Scientist: The target is a CoA-binding domain-containing protein from Bacteroidota, possibly just one domain of it: MKRTLIIGASVNPSRYANIAANKLVAFGHQILLLGLKKGTLLGETIQTEKVNWENVDTVTLYINPTRQPEYYDYIISLNPKRVIFNPGTENAEFQSILLSKNIIPVEACTLVMLVTGQY

The binder is a nanobody, numbered sequentially along its chain, and starts as: QVQLQESGGGLVQPGGSLRLSCAASGTDYSLYYMGWYRQAPGKERELVASILYNGRTKYAESVEGRFTISRDNVKNTLYLQMNSLKPEDTAMYYCRDEILDSWGQGTQVTVSS

Modelled complex:
């Protein structure tokens, strides 16, 4: 079980962040949700403010690179083991910062990792 | 919901070629992890080929070098180019979205003289 924060969470079922939330829960992972609009997904609240969560194993990004800088310090403060950069979210600057903090940057699709058993 | 529809099957002689297509429909749909499967009469459905969003592919040993999986993200269409066809390639061919666990209805390929 890997406690996973989804940044870019959405109640819209056509968004890959929504599909990822469903798959994470189906595969037995706890989810934490941060997005632009408050809502409820899988019994969890999508927070619009940066909550200081504890024991976050993985952060998975569903926000484009131009929106990521405001999250750098927040994500580092959570001290996750890894941060996943889903397709279209790749950010060399942030990956370098994460490496300097001993946080593993992963360029991969969260959904592919789940269905292939590599999560 | 995504809908997958295969086409391009048919009757072909040994050594011939066919190109299968799988059209995906749905709003904001992307072909992140797709596969072609086949099922011959009396046999279990087996993976033939798969393709990831980054272009990485996998093939069953029995088709490697003869079949090529590809996709067109603009048309949301998955392809299977099948060359040097053999009678043992005779099967119903299905496309699958591996993320959504969605299947098409299948298209028959028959390789016979």
């Amino acid at each position: 079980m890997k406690r996973t924060l989804i940044i870019g969470a959405s109640v819209n079922p056509s968004r890959y962040a929504n599909i990822a939330a469903n798959k994470l829960v189906a595969f037995g992972h706890q989810i934490l949700l941060l997005g632009l609009k408050k809502g409820t997904l899988l019994g969890e609240t999508i927070q619009t403010e940066k909550v200081n969560w504890e024991n976050v194993d993985t952060v998975t990004l569903y926000i484009n690179p131009t929106r990521q800088p405001e999250y750098y310090d927040y994500i580092i403060s959570l001290n996750p083991k890894r941060v996943i950069f889903n397709p279209g979210t790749e950010n060399a600057e942030f990956q370098s910062i994460l490496l300097s903090k001993n946080i593993i940057p992963v360029e991969a699709c969260t959904l592919v990792m789940l269905v292939t058993g590599q999560y | 919901q995504v809908q997958l529809q295969e086409s391009g099957g048919g009757l072909v002689q040994p050594g011939g070629s066919l190109r299968l297509s799988c059209a995906a429909s749905g709003t904001d749909y992307s072909l992140y992890y797709m596969g072609w499967y086949r099922q011959a009469p009396g046999k279990e459905r087996e993976l033939v080929a798969s393709i990831l969003y980054n272009g990485r592919t996998k093939y069953a040993e029995s088709v490697e070098g003869r079949f090529t999986i590809s996709r067109d993200n603009v048309k949301n269409t998955l392809y299977l180019q099948m060359n040097s066809l053999k009678p043992e390639d005779t099967a119903m061919y299905y496309c699958r979205d591996e993320i959504l666990d969605s299947w098409g209805q299948g298209t028959q390929v028959t390789v016979s003289s």

Where do they meet?

Colleague: At a largely nonpolar target surface: helical residues Y16, I19, K23, L111, V112, V115 and T116, and loop residues P87, A108 and C109. The binder brings S30, Y32 and Y33 from CDR1, Y53 from CDR2, and I99 and L100 from CDR3. Every structure and outcome here is computed, with no experimental check.

Scientist: The first step is Y29W+I99L. Binder Y29 grazes target Y16, while I99 rests against target L111 and V112 and forms a backbone hydrogen bond with K23. What happens?

Colleague: The pair ranks worse than the parent sequence, our best design so far, and has no reliable placement on the target. Either the larger ring or the shifted branch point could be responsible.

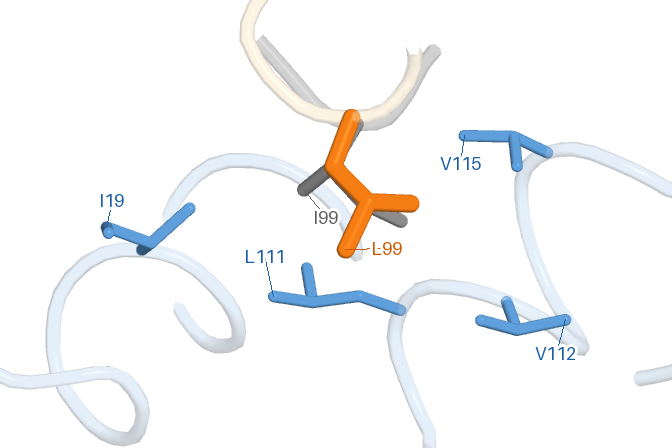
I99L near target I19, L111, V112 and V115, with the old side chain gray, the new one orange and target residues blue. Each close-up shows one of several predicted models, with close polar atoms joined by dashes; a bond that most other predictions lack is treated as absent in the text.

Scientist: What about I99P, at that same contact with target K23, L111 and V112?

Colleague: It ranks far worse, with no dependable binding mode. Proline lacks an amide hydrogen and restricts the backbone, which may disrupt both the hydrogen bond and the nonpolar fit.

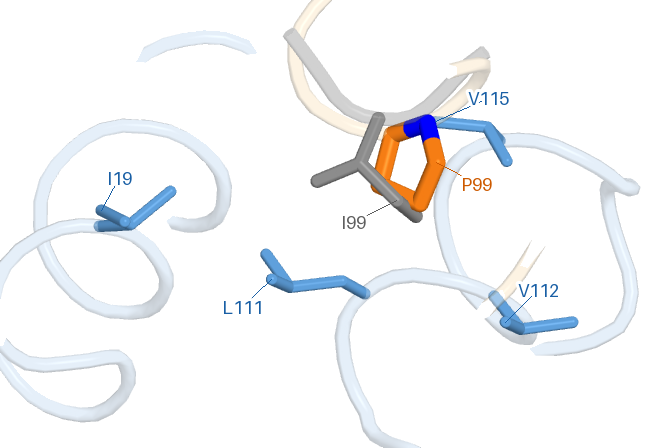
I99P beside target I19, L111, V112 and V115.

Scientist: And I99D, exchanging that isoleucine for an acid?

Colleague: That is predicted to diminish binding sharply, and the placement is uncertain. Although target K23 is nearby, pressing a carboxylate against L111 and V112 probably costs more in lost hydration than a salt bridge could repay.

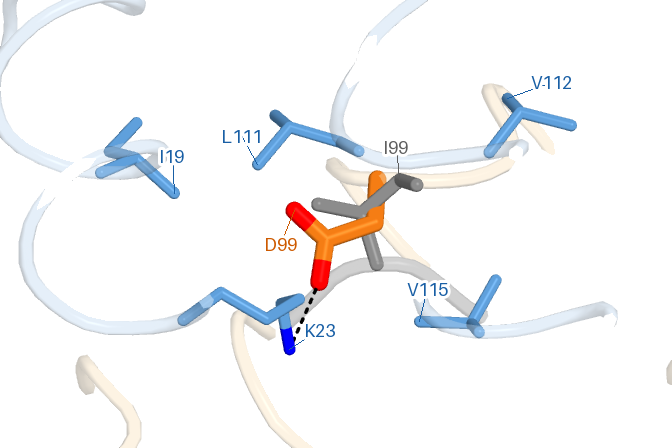
I99D among target I19, K23, L111, V112 and V115.

Scientist: Next is Y29F+L100Y. Binder Y29 brushes target Y16, and L100 lies against target I19.

Colleague: Together they rank far lower, without a convincing complex. One loses a hydroxyl and the other gains a bulky ring, but this step cannot separate their effects.

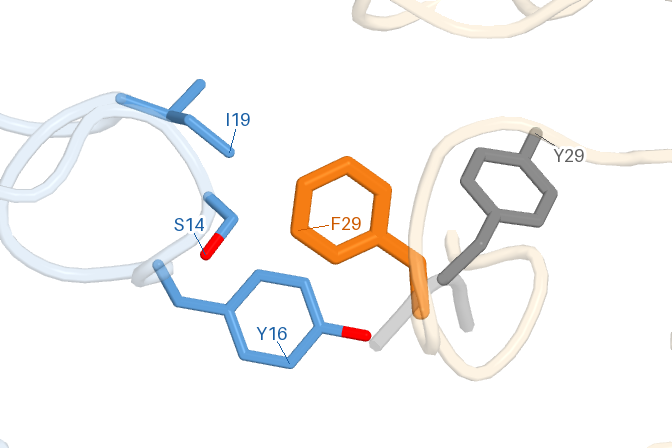
Y29F with target S14, Y16 and I19.

Scientist: Binder Y33 covers target V115 and T116. How does Y33R fare?

Colleague: It is predicted to be very harmful, leaving no trustworthy pose. A flat ring can shelter those target side chains, whereas flexible, charged arginine probably makes a poor cover.

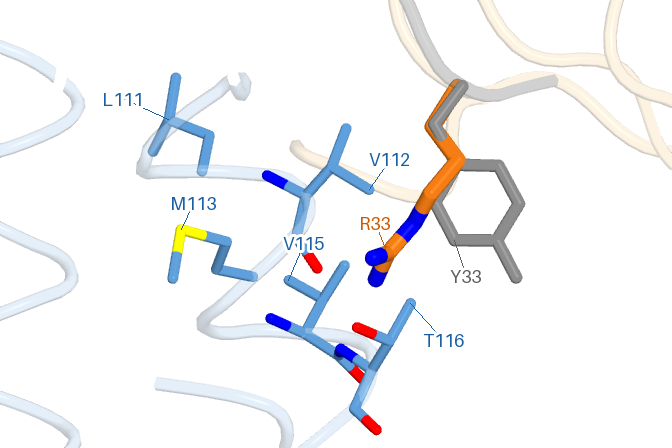
Y33R, laid onto the earlier design's pose, near target L111, V112, M113, V115 and T116.

Scientist: Suppose Y29F comes alone, changing only the ring that grazes target Y16?

Colleague: It is predicted to be harmless, ranking about level, and the parent sequence stays. F29 contacts target S14, Y16 and I19 with no evident payoff. The hydroxyl seems dispensable, which points to L100Y as the likely trouble in the earlier pair.

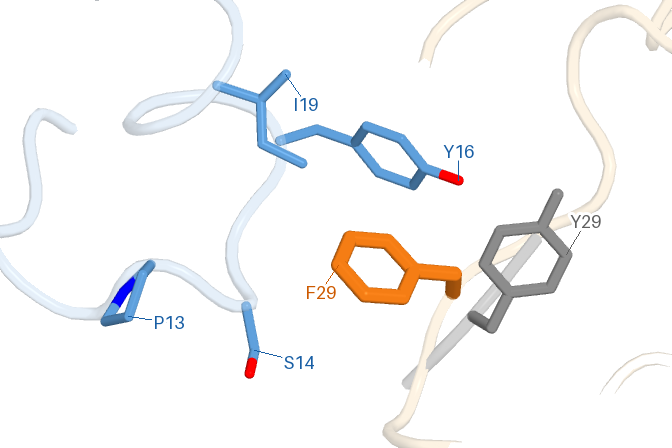
Y29F beside target P13, S14, Y16 and I19.

Scientist: Now Y53L+E98D. Binder Y53 lies across target P87, A108, C109 and V112 and hydrogen-bonds to the C109 backbone. Binder E98 only skims target V115.

Colleague: This ranks much worse, with no settled pose. Leucine has neither tyrosine's broad face nor its hydroxyl, a plausible cause, though the shortened acid may contribute.

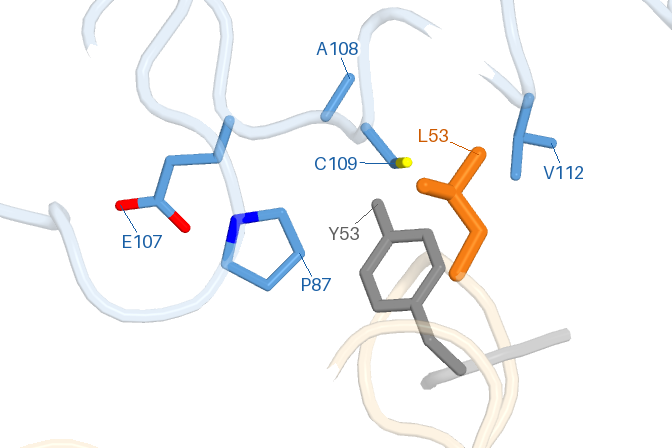
Y53L facing target P87, E107, A108, C109 and V112.

Scientist: What of I99E+L100A, replacing the binder residues against target L111, V112 and I19?

Colleague: The combination is predicted to diminish binding greatly, and no reliable arrangement emerges. Glutamate brings charge to a greasy patch while alanine removes nonpolar surface, so either could hurt.

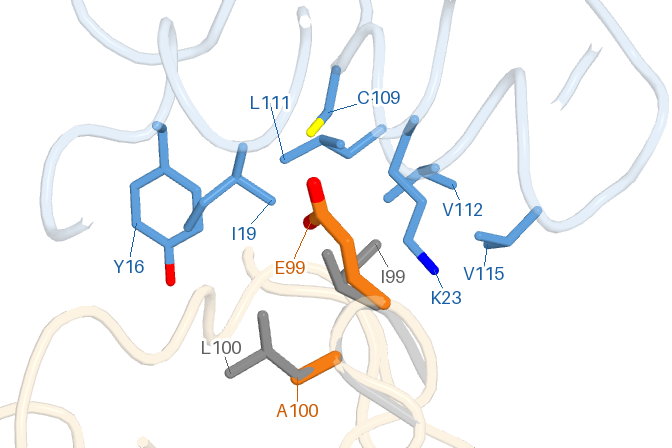
I99E+L100A, laid onto the earlier design's pose, with target Y16, I19, K23, C109, L111, V112 and V115.

Scientist: Y53I changes just the tyrosine that spans target P87 to V112 and bonds to C109. What follows?

Colleague: It ranks far lower and cannot be placed with confidence. This substitution stands alone, so being hydrophobic is apparently not enough here. The ring's reach, its hydrogen bond, or both seem to matter.

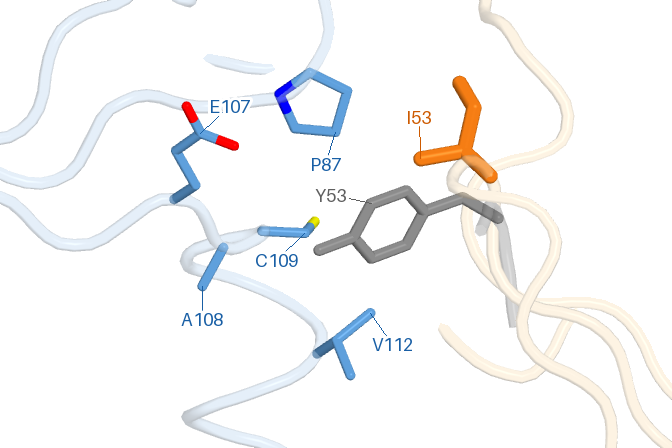
Y53I facing target P87, E107, A108, C109 and V112.

Scientist: Then comes S30K+L31F. Binder S30 has a backbone hydrogen bond with target Y16, and L31 has no consistent partner on the target.

Colleague: The pair is predicted to boost binding and becomes the parent sequence. K30 keeps the hydrogen bond and also leans against Y16, while F31 makes no lasting target contact. Lysine's methylene chain may suit the aromatic ring, or phenylalanine may support the loop. Neither can take sole credit.

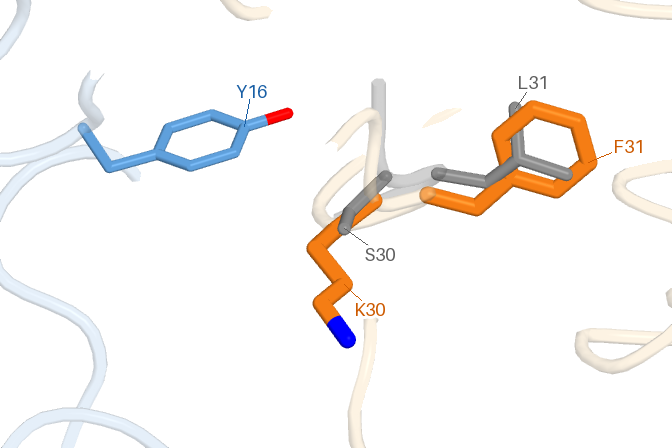
S30K+L31F near target Y16.

Scientist: From there, K30G+Y53L? Binder K30 holds target Y16, and Y53 meets P87, C109 and V112.

Colleague: That ranks far worse, and the pose is unresolved. Glycine removes the side chain beside Y16 and may loosen CDR1, while leucine again gives up the tyrosine ring. Their shares are unclear.

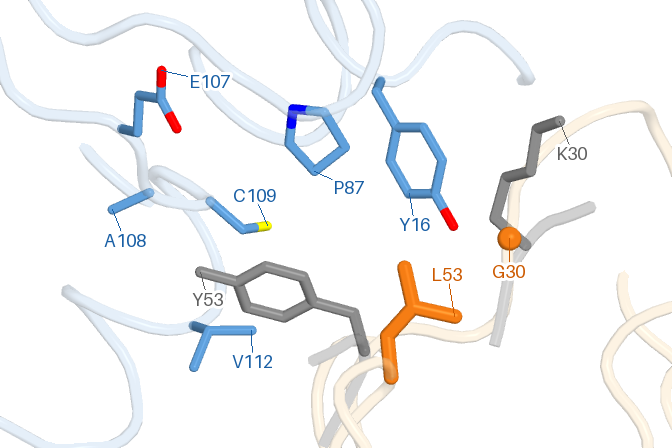
K30G+Y53L with target Y16, P87, E107, A108, C109 and V112.

Scientist: How about E98S, where the binder's glutamate hardly reaches target V115?

Colleague: It ranks higher and joins the parent sequence. Serine is just as marginal to V115, so contacts don't explain the gain. Perhaps a small, neutral residue is easier to accommodate beside a nonpolar interface.

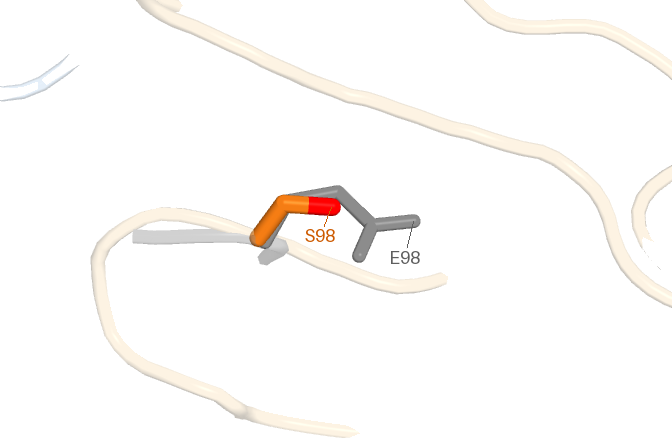
E98S, with no target residue close enough to be drawn.

Scientist: Next, D28Y+I99M. Binder D28 lightly touches target Y16. I99 now sits against L111, V112 and V115, still bonded to K23.

Colleague: These are predicted to be very harmful together, with no credible placement. Methionine is nonpolar but longer and more flexible than isoleucine, so it may fit badly. The new ring at 28 could also be responsible.

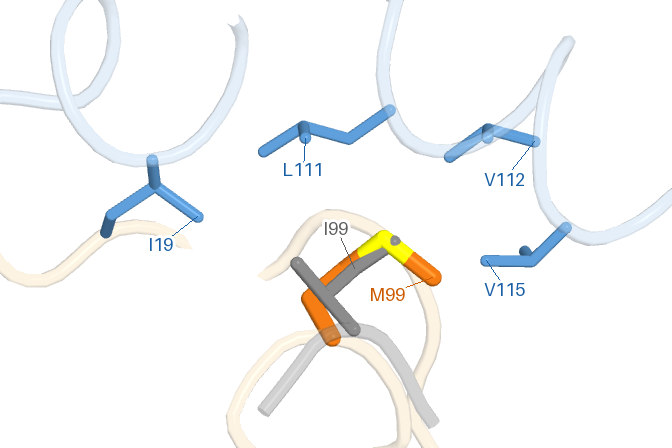
I99M near target I19, L111, V112 and V115.

Scientist: And K30L, replacing the lysine that lies along target Y16 and bonds to it through the backbone?

Colleague: It ranks lower. L30 preserves both interactions, but binder Y32 loses target P87 and picks up L111. That suggests a shift in how CDR1 sits, and a greasier side chain at 30 is apparently no advantage.

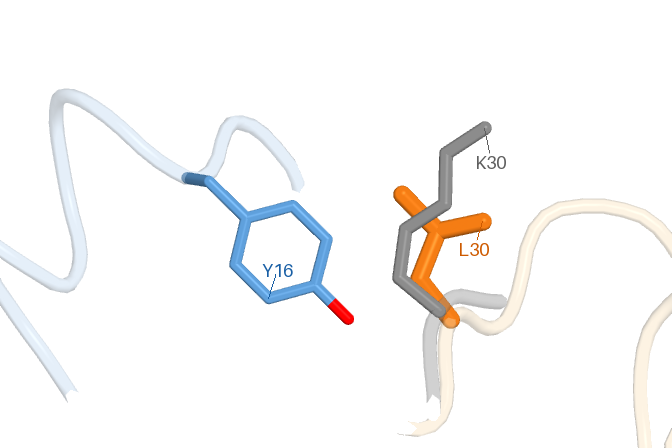
K30L beside target Y16.

Scientist: I99V trims a carbon from the residue against target L111, V112 and V115. What does that do?

Colleague: It ranks about the same, so the parent sequence keeps isoleucine. V99 retains the K23 hydrogen bond and the L111 contact but loses V112 and V115. Valine, like isoleucine, is nonpolar and branches at the beta carbon, so that shape may matter more than full reach.

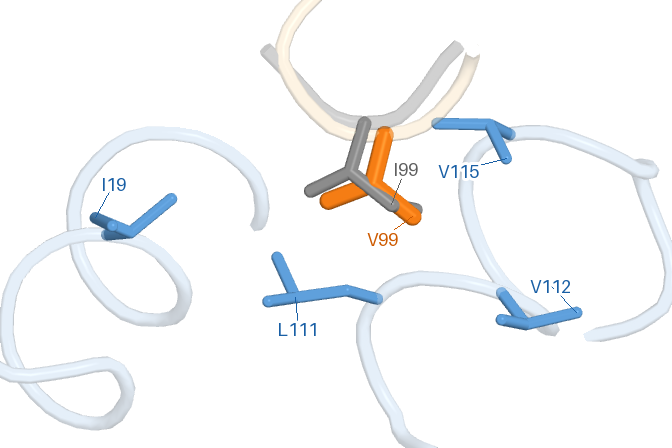
I99V near target I19, L111, V112 and V115.

Scientist: Now Y29W by itself, where the binder's tyrosine still only grazes target Y16?

Colleague: It is predicted to be helpful and is carried forward. W29 also just brushes Y16, so contacts offer no explanation. This casts suspicion on I99L in the first step, although the parent sequence has changed since then.

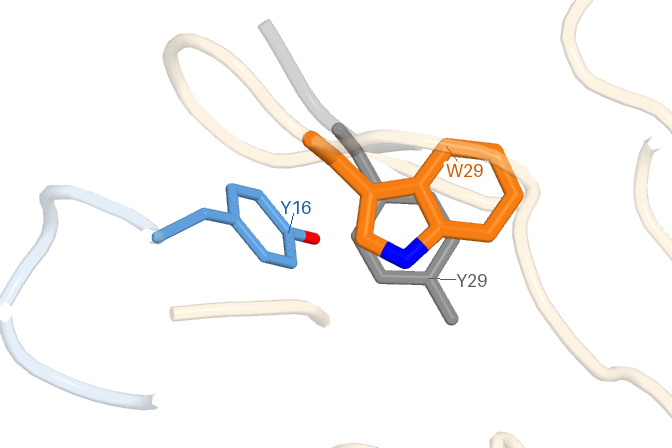
Y29W beside target Y16.

Scientist: What about Y53L+S98D? Binder Y53 covers target P87, A108, C109 and V112 and bonds to the C109 backbone, while S98 skims V115.

Colleague: The pair ranks far worse, lacking a reliable pose. Losing the tyrosine is a likely cause, given Y53I, but returning an acid to 98 may add to it.

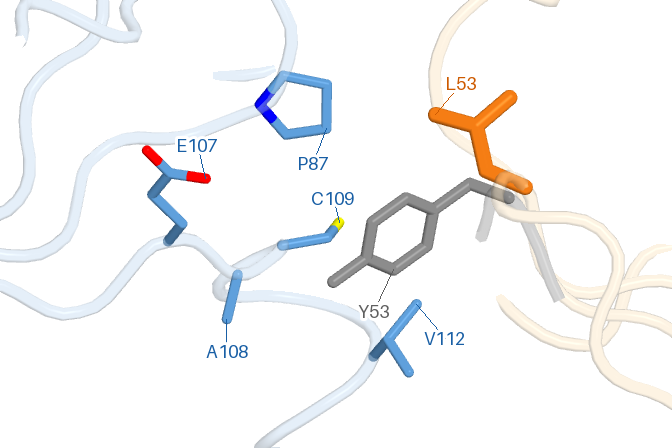
Y53L with target P87, E107, A108, C109 and V112.

Scientist: And L100P, where the binder's leucine now makes only slight contact with target Y16 and I19?

Colleague: It is predicted to diminish binding severely, and the complex is uncertain. With so little direct contact to lose, proline may be distorting CDR3 next to I99. Tyrosine's likely cost here also suggests a position sensitive to shape.

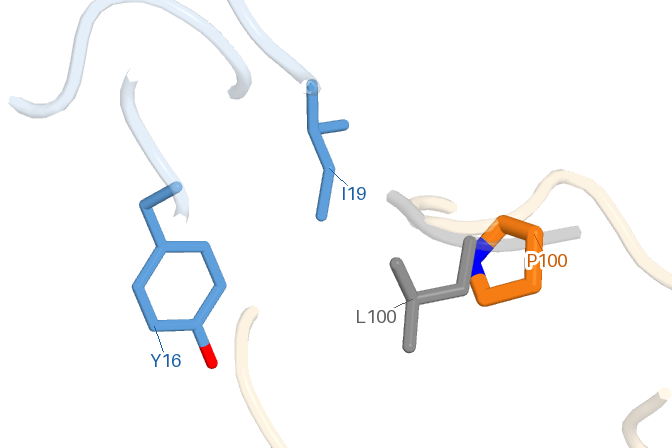
L100P near target Y16 and I19.

Scientist: Which design comes out best overall?

Colleague: The one carrying Y29W+S30K+L31F+E98S. It ranks far better than the start and has a confidently predicted interface, where binder L52 also meets target V112. Its sequence is: QVQLQESGGGLVQPGGSLRLSCAASGTDWKFYYMGWYRQAPGKERELVASILYNGRTKYAESVEGRFTISRDNVKNTLYLQMNSLKPEDTAMYYCRDSILDSWGQGTQVTVSS

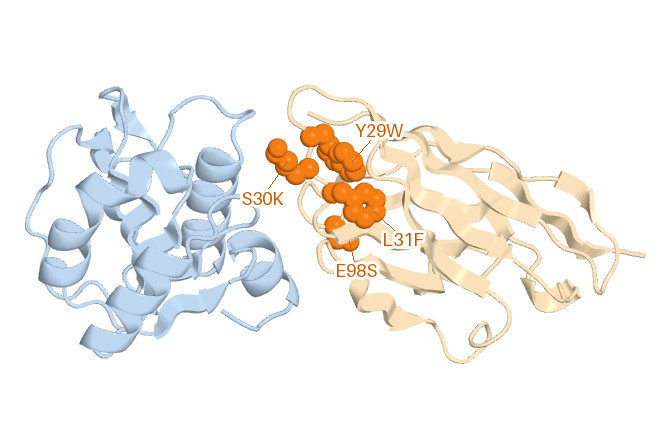
The whole final complex, with the target pale blue, the binder pale orange and side chains that differ from the start as orange spheres.

Scientist: So what does this target want from a binder?

Colleague: The predictions favor aromatic cover and a compact nonpolar contact. On the binder, keep Y53 over target P87, A108, C109 and V112, with its hydrogen bond to the C109 backbone, and Y33 over V115 and T116. Y32 bridges target Y16, P87 and C109, though no substitution tests it. Position 99 suits isoleucine or valine, against target L111 and with its backbone bonded to K23.

Around target Y16, the predictions favor tryptophan at binder 29 and lysine at 30 together with phenylalanine at 31. In CDR3, they prefer serine to glutamate at 98 and support keeping leucine at 100. They argue against an acid at 99, proline at 99 or 100, arginine at 33, leucine at 30, and an aliphatic replacement for Y53.